# Designing a minibinder against YbeY

The target is endoribonuclease YbeY from a Gammaproteobacteria bacterium.

Target sequence: MTNKNTQITITGDLEGLLFSETDAQLLIDVLSELDQDLRDKIIGKSLNIAFMSSESIHELNTNFLNNDKPTNVLSFPATKEDNAEGILGDVAICPKIIKEESTLQNKLERDHLFHLIVHSLLHLAGFDHKENVEADLMESLEIRALKKIGIANPY

Starting binder sequence: MTKKEKRRLELELKFEQAFKFLIRMLKEFKKSAKDEEDFEKGKETAMRIYRKMIRKIIEEFEEDEED

Predicted complex (target, then binder):
């Protein structure tokens, strides 16, 4: 018997966006199917997703360097010690910015949000895009995960 | 003002900024919480983010002292 469920906590005002713990679990499951090493890093670990005002996420970005420069989503990976205890980390997201970006990019709000969550999960798992090879790998995993759930290539 | 005194004041300002942000997170999460259990989850999340901010400030301070 394995403990495959991720403990997912969603806090803050979603401001009308539709997103649930079930949606987050789906994204974790889809990513876990793509790569065994990725699965080992994310499955069964706790995740907090915090929805924040634009003022708060801007202030957070100012005081804490964001590993994902193109978005107003911030990822906070657990320490190695906390990860060994089953903690994946935290994600901070601004629903207002997601809505604005979705309009500007002519995307469904749900599709854009799902992409940003997938992106954040990869960062929590230790991926980054500082180098071209790693960026190509991250984008490939994002595209493949989103395709499995019917979301078009976001790139 | 000495270099050491300027450094201490800079550190105090960064900690004050982090604490003010913690309070903002708590206010936002309390406002959106459905019930007390939901707010307890928000407090836990806010504290985890705050702890990371504090760790970052301390790391930057230690890096500067190597000079």
């Amino acid at each position: 018997m394995t403990n495959k469920n991720t403990q997912i906590t969603i806090t803050g005002d979603l401001e009308g966006l539709l997103f649930s713990e079930t949606d987050a679990q789906l994204l974790i499951d889809v990513l876990s199917e793509l790569d065994q090493d990725l699965r080992d890093k994310i499955i069964g670990k706790s995740l907090n997703i915090a929805f924040m005002s634009s003022e708060s996420i801007h202030e957070l970005n100012t005081n804490f360097l964001n590993n994902d420069k193109p978005t107003n989503v911030l990822s906070f990976p657990a320490t190695k010690e906390d990860n060994a205890e089953g903690i994946l980390g935290d994600v901070a997201i601004c629903p207002k910015i997601i809505k604005e970006e979705s309009t500007l990019q002519n995307k469904l709000e749900r599709d854009h949000l799902f992409h940003l969550i997938v992106h954040s999960l990869l960062h929590l798992a230790g991926f980054d895009h500082k180098e071209n090879v790693e960026a190509d790998l991250m984008e490939s995993l994002e595209i493949r995960a989103l395709k499995k759930i019917g979301i078009a290539n976001p790139y | 003002m000495t270099k050491k005194e300027k450094r201490r004041l800079e550190l105090e300002l960064k900690f004050e900024q982090a604490f003010k942000f913690l309070i903002r997170m708590l206010k936002e999460f309390k406002k959106s919480a459905k019930d007390e259990e939901d707010f307890e989850k928000g407090k836990e999340t806010a504290m985890r983010i705050y702890r990371k901010m504090i760790r970052k400030i301390i790391e930057e301070f230690e890096e500067d002292e190597e000079d």

All structures here are predicted, and every binding outcome is computed from them rather than measured.

## Candidate 1

The starting design is the first template. Its Glu28 hydrogen-bonds to the target's Ser53 and Ser56, and its Lys41 rests against target Thr9. Do E28R and K41H hurt binding?

Prediction: Yes, severely. The binder has no reliable placement on the target. Arginine probably cannot replace glutamate as a hydrogen-bond acceptor, though K41H may share the blame.

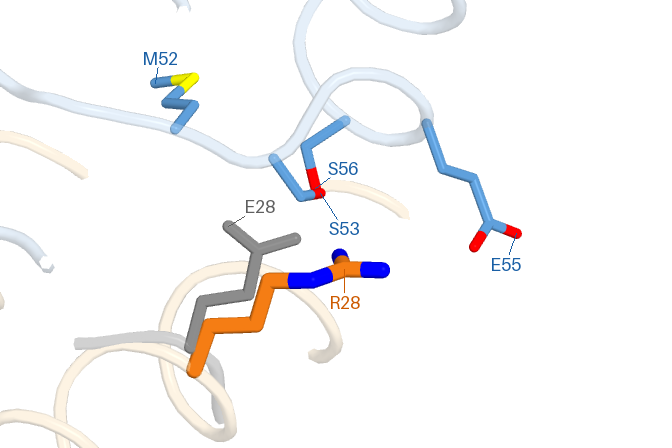
E28R on the template's pose, with the old side chain gray, the new one orange and target Met52, Ser53, Glu55 and Ser56 blue. These views use one predicted model apiece and draw its polar contacts as dashes; only those that persist from model to model count as bonds in the text.

## Candidate 2

Binder Phe21 lies against target Ser56, Glu59 and Leu60, and Glu28 holds the two serines. The binder's Thr45 grazes target Thr11, Asn48 and Ala50, and its Ile49 grazes Met52 and Leu60. Is combining F21E, E28V, T45L and I49L a gain or a loss?

Prediction: Seemingly a heavy loss, with no convincing complex. Removing both an aromatic contact and the serine bonds is a plausible cause.

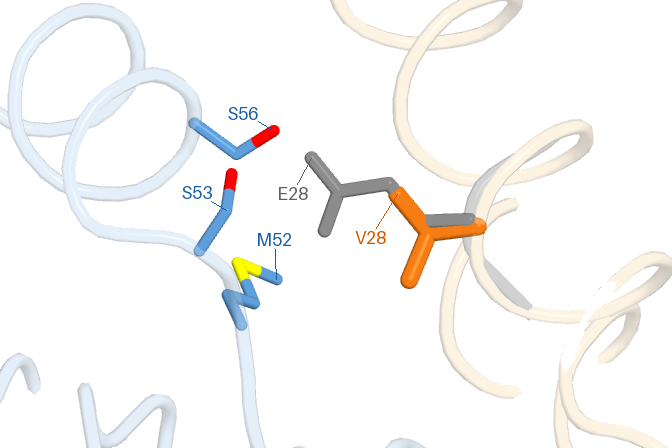
E28V on the template's pose, beside target Met52, Ser53 and Ser56.

## Candidate 3

E28Q alone turns the carboxylate that bonds to target Ser53 and Ser56 into an amide of similar size. Would you expect it to destabilise the complex?

Prediction: Yes, the complex is likely much less stable, and no dependable arrangement emerges. The serine hydroxyls and the Ser53 backbone appear to need a charged acceptor, so matching the shape is not enough.

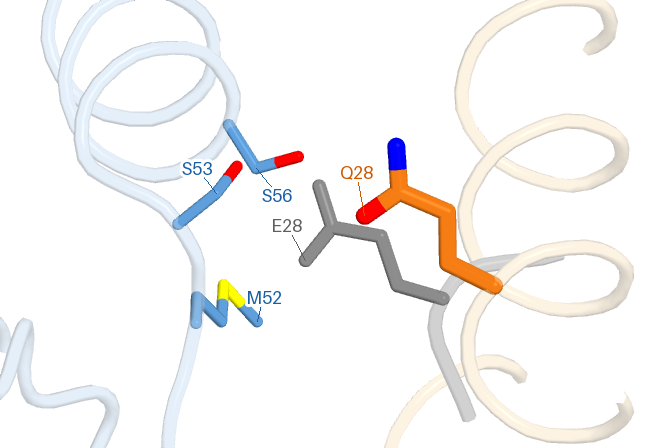
E28Q on the template's pose, near target Met52, Ser53 and Ser56.

## Candidate 4

Binder Arg24 forms salt bridges with target Glu55 and Glu59, next to the serines held by Glu28. The binder's Ser32 meets target Gly12 and Asp13, and its Lys56 meets Phe64. Do R24H, E28Q, S32Q and K56I hurt binding?

Prediction: Yes, badly. The binder cannot be placed with confidence. E28Q is damaging enough alone, so little can be learned about the other substitutions.

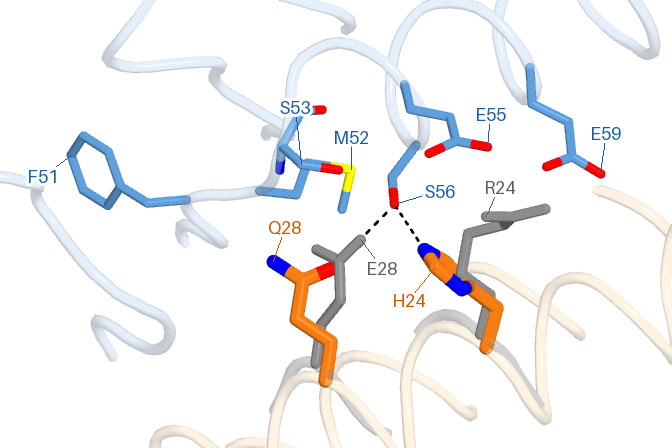
E28Q and R24H, with target Ser53, Glu55, Ser56 and Glu59.

## Candidate 5

Ile49, on the binder's second helix, only brushes target Met52 and Leu60. In your view, is I49M a gain or a loss?

Prediction: Seemingly a gain, and this becomes the template. Met49 packs against target Met52 and Ala92, probably because its longer, unbranched chain reaches further into this hydrophobic patch. Nearby, binder Lys52 gains a salt bridge to target Asp90 and a hydrogen bond to the Phe76 backbone, while binder Arg48 loses its bond to the target's Gly89 backbone.

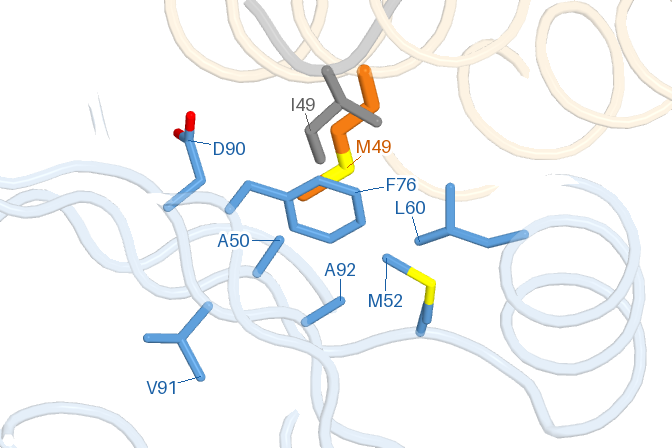
I49M among target Met52, Leu60, Phe76 and Ala92.

## Candidate 6

Binder Phe29 sits against target Thr11 and Gly12, and Lys56 against target Phe64. The binder's Ala18 has no lasting contact, and its Ile57 skims target Asn63. Would you expect A18L, F29Y, K56R and I57A to destabilise the complex?

Prediction: Yes, it is likely destabilised. Tyr29 adds hydrogen bonds to target Thr11 and the Phe51 backbone. Leu18 reaches target Phe64, Arg56 moves to target Leu65, and Ala57 has no steady partner. These contacts do not readily explain the loss.

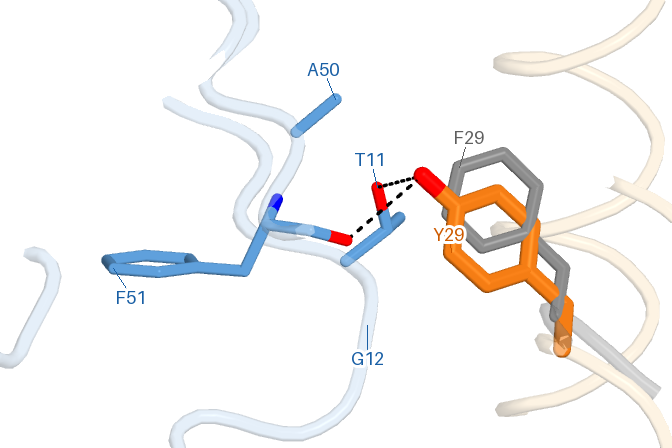
F29Y beside target Thr11, Gly12, Ala50 and Phe51.

## Candidate 7

Binder Arg48 makes a salt bridge with target Asp90, while Ile57 just reaches target Asn63. Do R48K and I57P hurt binding?

Prediction: Yes, greatly, leaving no trustworthy binding mode. Proline may disrupt the second helix, and lysine keeps arginine's charge without its broad hydrogen-bonding group. Either could be responsible.

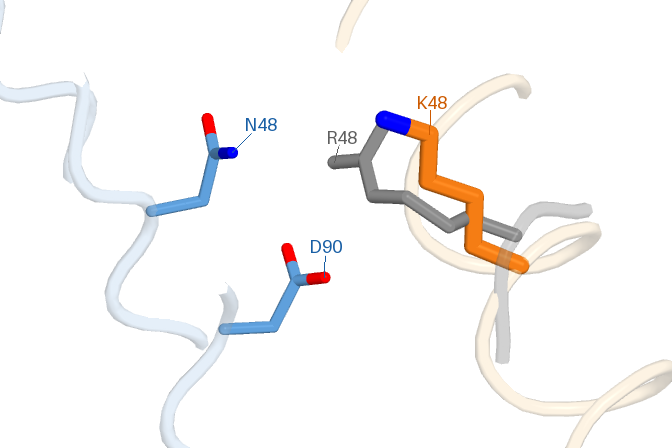
R48K on the template's pose, near target Asn48 and Asp90.

## Candidate 8

The binder's Lys14 lightly touches target Asn63, and its Arg48 pairs with target Asp90. Is reversing both charges, with K14D and R48E, a gain or a loss?

Prediction: Seemingly a large loss, and the binder's position becomes uncertain. A likely reason is that Glu48 would repel the aspartate that arginine attracts.

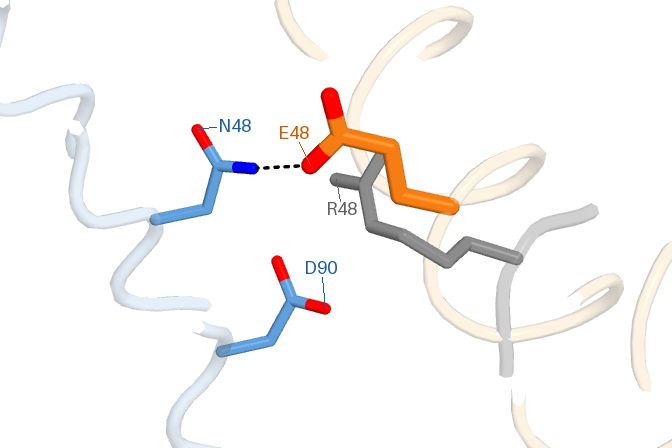
R48E with target Asn48 and Asp90.

## Candidate 9

Binder Phe21 covers target Ser56, Glu59 and Leu60, and Arg48 engages target Asp90. Binder Lys14 and Asp38 make glancing contact with target Asn63 and Ile10, respectively. Would K14N, F21L, D38Q and R48H destabilise the complex?

Prediction: Yes, probably. The binder sits differently, and of the four new residues only His48 keeps even a faint contact, with target Asp82. Losing the phenyl ring and the salt bridge together may release the original arrangement.

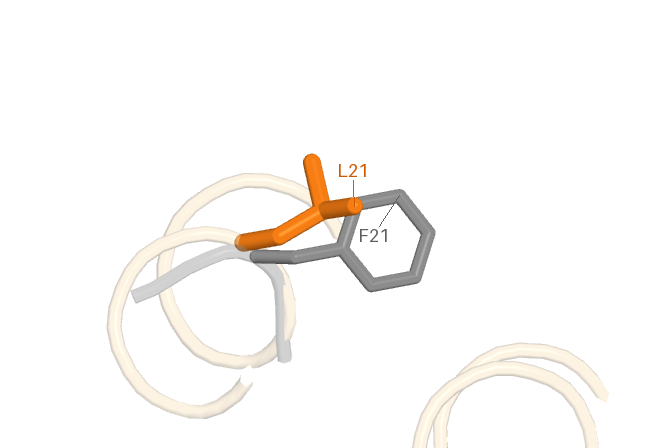
F21L, with the template laid onto the candidate's pose and no target residue near enough to draw.

## Candidate 10

Binder Phe21 and Arg24 lie along the target helix bearing Glu55, Ser56, Glu59 and Leu60, with Arg24 salt-bridged to Glu59. The binder's Ser32 contacts target Gly12 and Asp13, and its Asp38 grazes Ile10. Do F21W, R24K, S32A and D38Q hurt binding?

Prediction: No, they help, and all four enter the template. Trp21 packs against target Ser56 and Leu60 and hydrogen-bonds to the Ser56 backbone, which a phenyl ring cannot do. Lys24 bridges both target glutamates, Ala32 keeps the loop contacts, and Gln38 brushes target Ile10 and Thr11. The added polar bonds may explain the gain, but no substitution is tested alone.

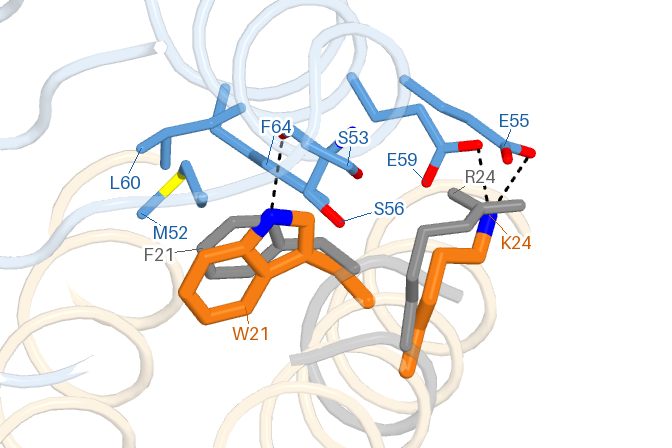
F21W and R24K beside target Glu55, Ser56, Glu59 and Leu60.

## Candidate 11

Binder Gln38 skims target Ile10 and Thr11, while Lys41 leans on target Thr9. Is Q38E with K41M a gain or a loss?

Prediction: Seemingly neither, so the template stays. Met41 still meets Thr9, and Glu38 still brushes Thr11. The Thr9 contact apparently does not require a positive charge.

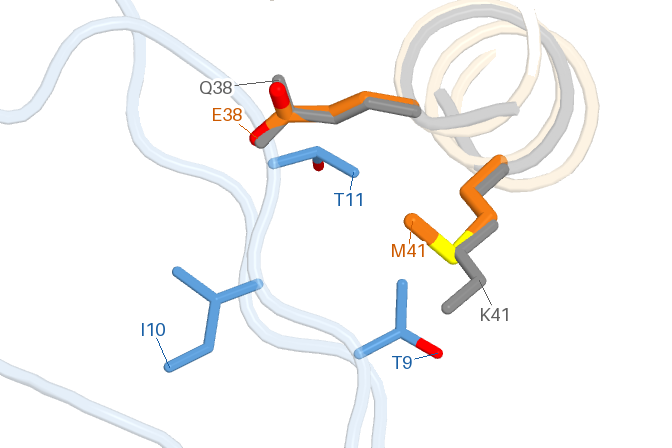
K41M and Q38E along target Thr9, Ile10 and Thr11.

## Candidate 12

Three binder methionines meet hydrophobic target residues: Met25 touches Met52; Met49 touches Met52, Phe76 and Ala92; and Met53 touches Leu60 and Phe64. Binder Gln38 grazes target Ile10 and Thr11. Would you expect M25L, Q38E, M49G and M53I to destabilise the complex?

Prediction: No, stability likely stays about the same, and the template is kept. The binder adopts another placement, in which none of the four positions makes steady contact. The contacts leave this result unexplained, and it does not show that the methionines are dispensable in the original placement.

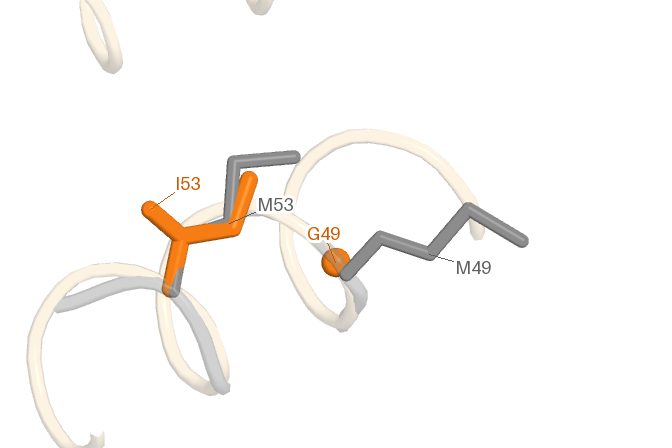
M49G and M53I, with the template laid onto the candidate's pose and no target residue within drawing range.

## Candidate 13

Binder Arg48 now hydrogen-bonds to target Asn48 as well as pairing with Asp90, and binder Ile57 rests on target Phe64. Do R48L and I57Y hurt binding?

Prediction: Yes, sharply, and no credible complex forms. Leucine can make neither polar interaction, and the bulkier tyrosine may add to the problem.

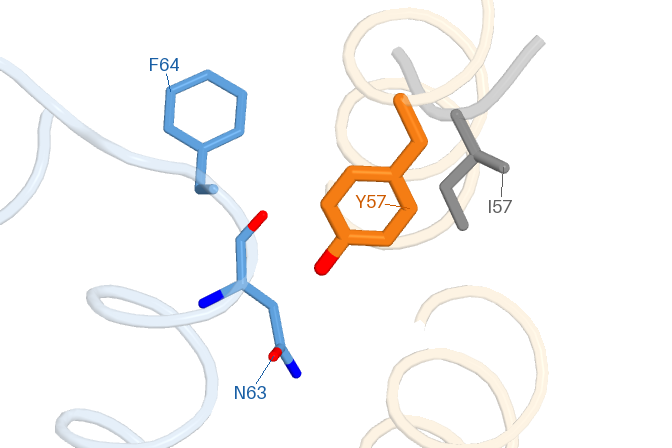
I57Y beside target Asn63 and Phe64.

## Candidate 14

R48F alone puts an aromatic ring in place of the arginine that bonds to target Asn48 and Asp90. Would you call it a gain or a loss?

Prediction: Seemingly a loss. The binder shifts, and Phe48 only grazes target Asp82. This single substitution suggests that arginine's polar bonds help fix the binder's orientation.

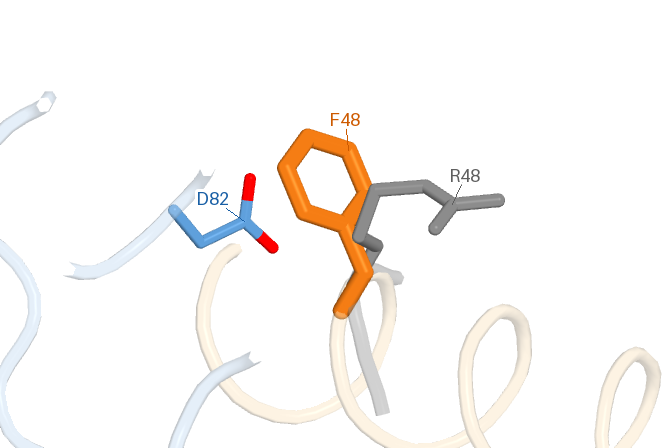
R48F near target Asp82, with the template laid onto the candidate's pose.

## Candidate 15

Binder Ala18 contacts target Phe64, which Lys14 also brushes, and Glu28 holds the target serines. Binder Lys52 bonds to target Asp90 and the backbones of Phe76 and Pro77. Would K14E, A18V, E28W and K52E destabilise the complex?

Prediction: Yes, likely by a wide margin, with no reliable placement. Tryptophan cannot take over the carboxylate's bonds, and Glu52 would face an acidic partner, so both are plausible causes.

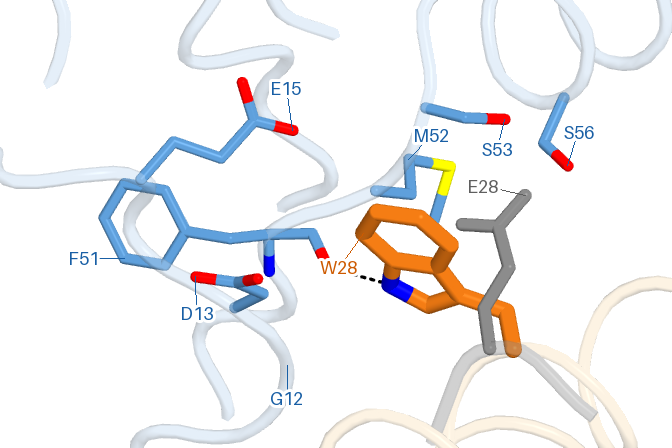
E28W amid target Gly12, Asp13, Met52, Ser53 and Ser56.

## Candidate 16

Binder Thr45 makes only marginal contact with target Thr11, Asn48, Ala50 and Asp90, as does binder Lys56 with target Phe64 and Asn66. Do T45S and K56V hurt binding?

Prediction: No, they help, and both join the template. Ser45 hydrogen-bonds to target Asn48 and Asp90, while Val56 merely skims target Asn63 and Phe64. Binder Gln38 gains a bond to the target's Ile10 backbone, although some packing is lost, including that of Met49 on target Ala92. Removing threonine's methyl may let the hydroxyl reach its partners, but K56V could also contribute.

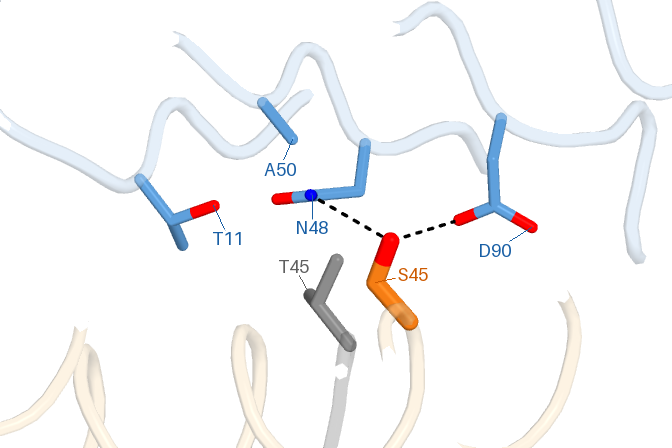
T45S with target Thr11, Asn48, Ala50 and Asp90.

## Candidate 17

Binder Phe29 lies on target Thr11, Gly12 and Ala50, and Met49 on target Met52 and Phe76. The binder's Ser45 and Arg48 both bond to target Asp90. Is combining F29W, S45G, R48K and M49V a gain or a loss?

Prediction: Seemingly a major loss, with no well-defined complex. Altering both partners of Asp90 while resizing two packing residues probably disturbs too much of the interface.

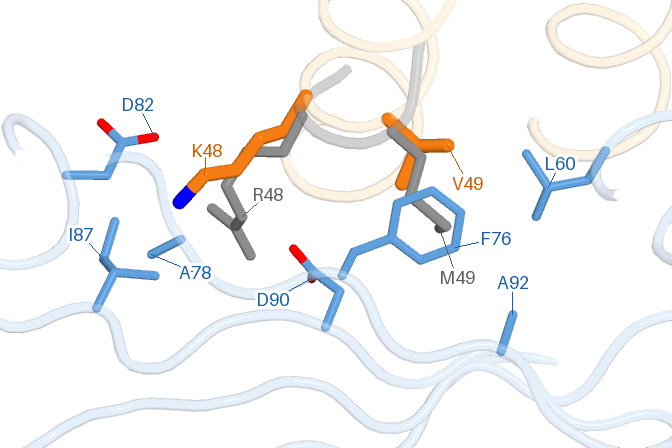
R48K and M49V on the template's pose, near target Leu60, Phe76, Ile87, Asp90 and Ala92.

## Candidate 18

Binder Trp21 bonds to the target's Ser56 backbone, Met25 and Met49 share target Met52, and Arg55 brushes target Thr79. Would you expect W21Y, M25D, M49I and R55E to destabilise the complex?

Prediction: Yes, it is likely destabilised. Tyr21 packs without the backbone bond, Ile49 meets target Leu60, Phe76 and Asp90, and binder Glu55 has no steady partner. Asp25 bonds to target Ser56, but binder Glu28 loses its bonds to Ser53, and binder Lys24 trades its Glu59 salt bridge for a bond to Ser53. A second carboxylate near the serines may upset that network.

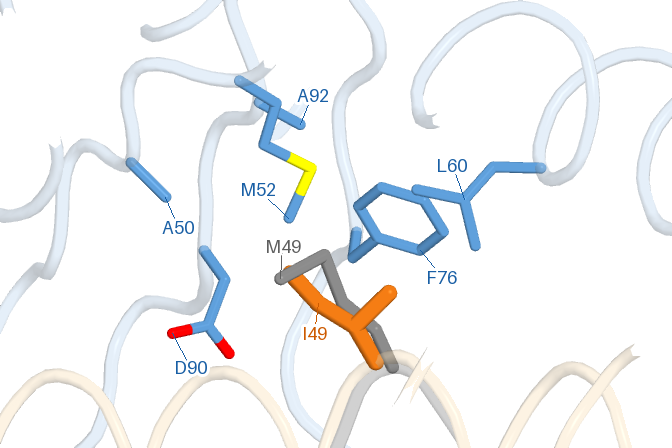
M49I among target Met52, Leu60, Phe76 and Asp90.

## What this target wants from a binder

Candidate 16 is the best design overall and is predicted to bind far better than the start. It carries F21W, R24K, S32A, D38Q, T45S, I49M and K56V.

Final sequence: MTKKEKRRLELELKFEQAFKWLIKMLKEFKKAAKDEEQFEKGKESAMRMYRKMIRVIIEEFEEDEED

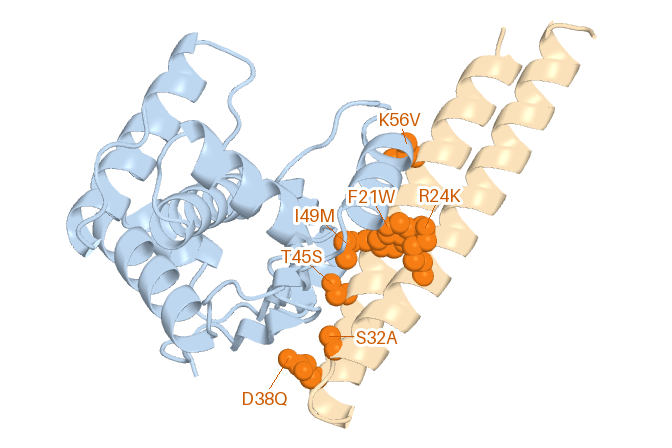
The final complex, with the target pale blue, the binder pale orange and side chains that differ from the start as orange spheres.

The predictions favor two charged anchors on the binder: Glu28, accepting hydrogen bonds from target Ser53 and Ser56, and Arg48, pairing with target Asp90. Every candidate that replaces either fares worse, including single substitutions at each.

Between the anchors, they favor flexible hydrophobic side chains at binder positions 25, 49 and 53, covering target Met52, Leu60 and Phe76. Met49 has the clearest support, since it improves predicted binding alone. Binder Phe29 and a small residue at 32 cover the target loop around Gly12.

They also favor a hydrogen-bonding aromatic at binder position 21, a positive charge at 24 facing target Glu55 and Glu59, and a small hydroxyl at 45 facing target Asn48 and Asp90, though this evidence comes from combined substitutions. Positions 38 and 41 appear more tolerant.

The predictions argue against neutralising or reversing either anchor's charge and, less directly, against an acid at binder position 21, 25 or 52 or a proline in the second helix.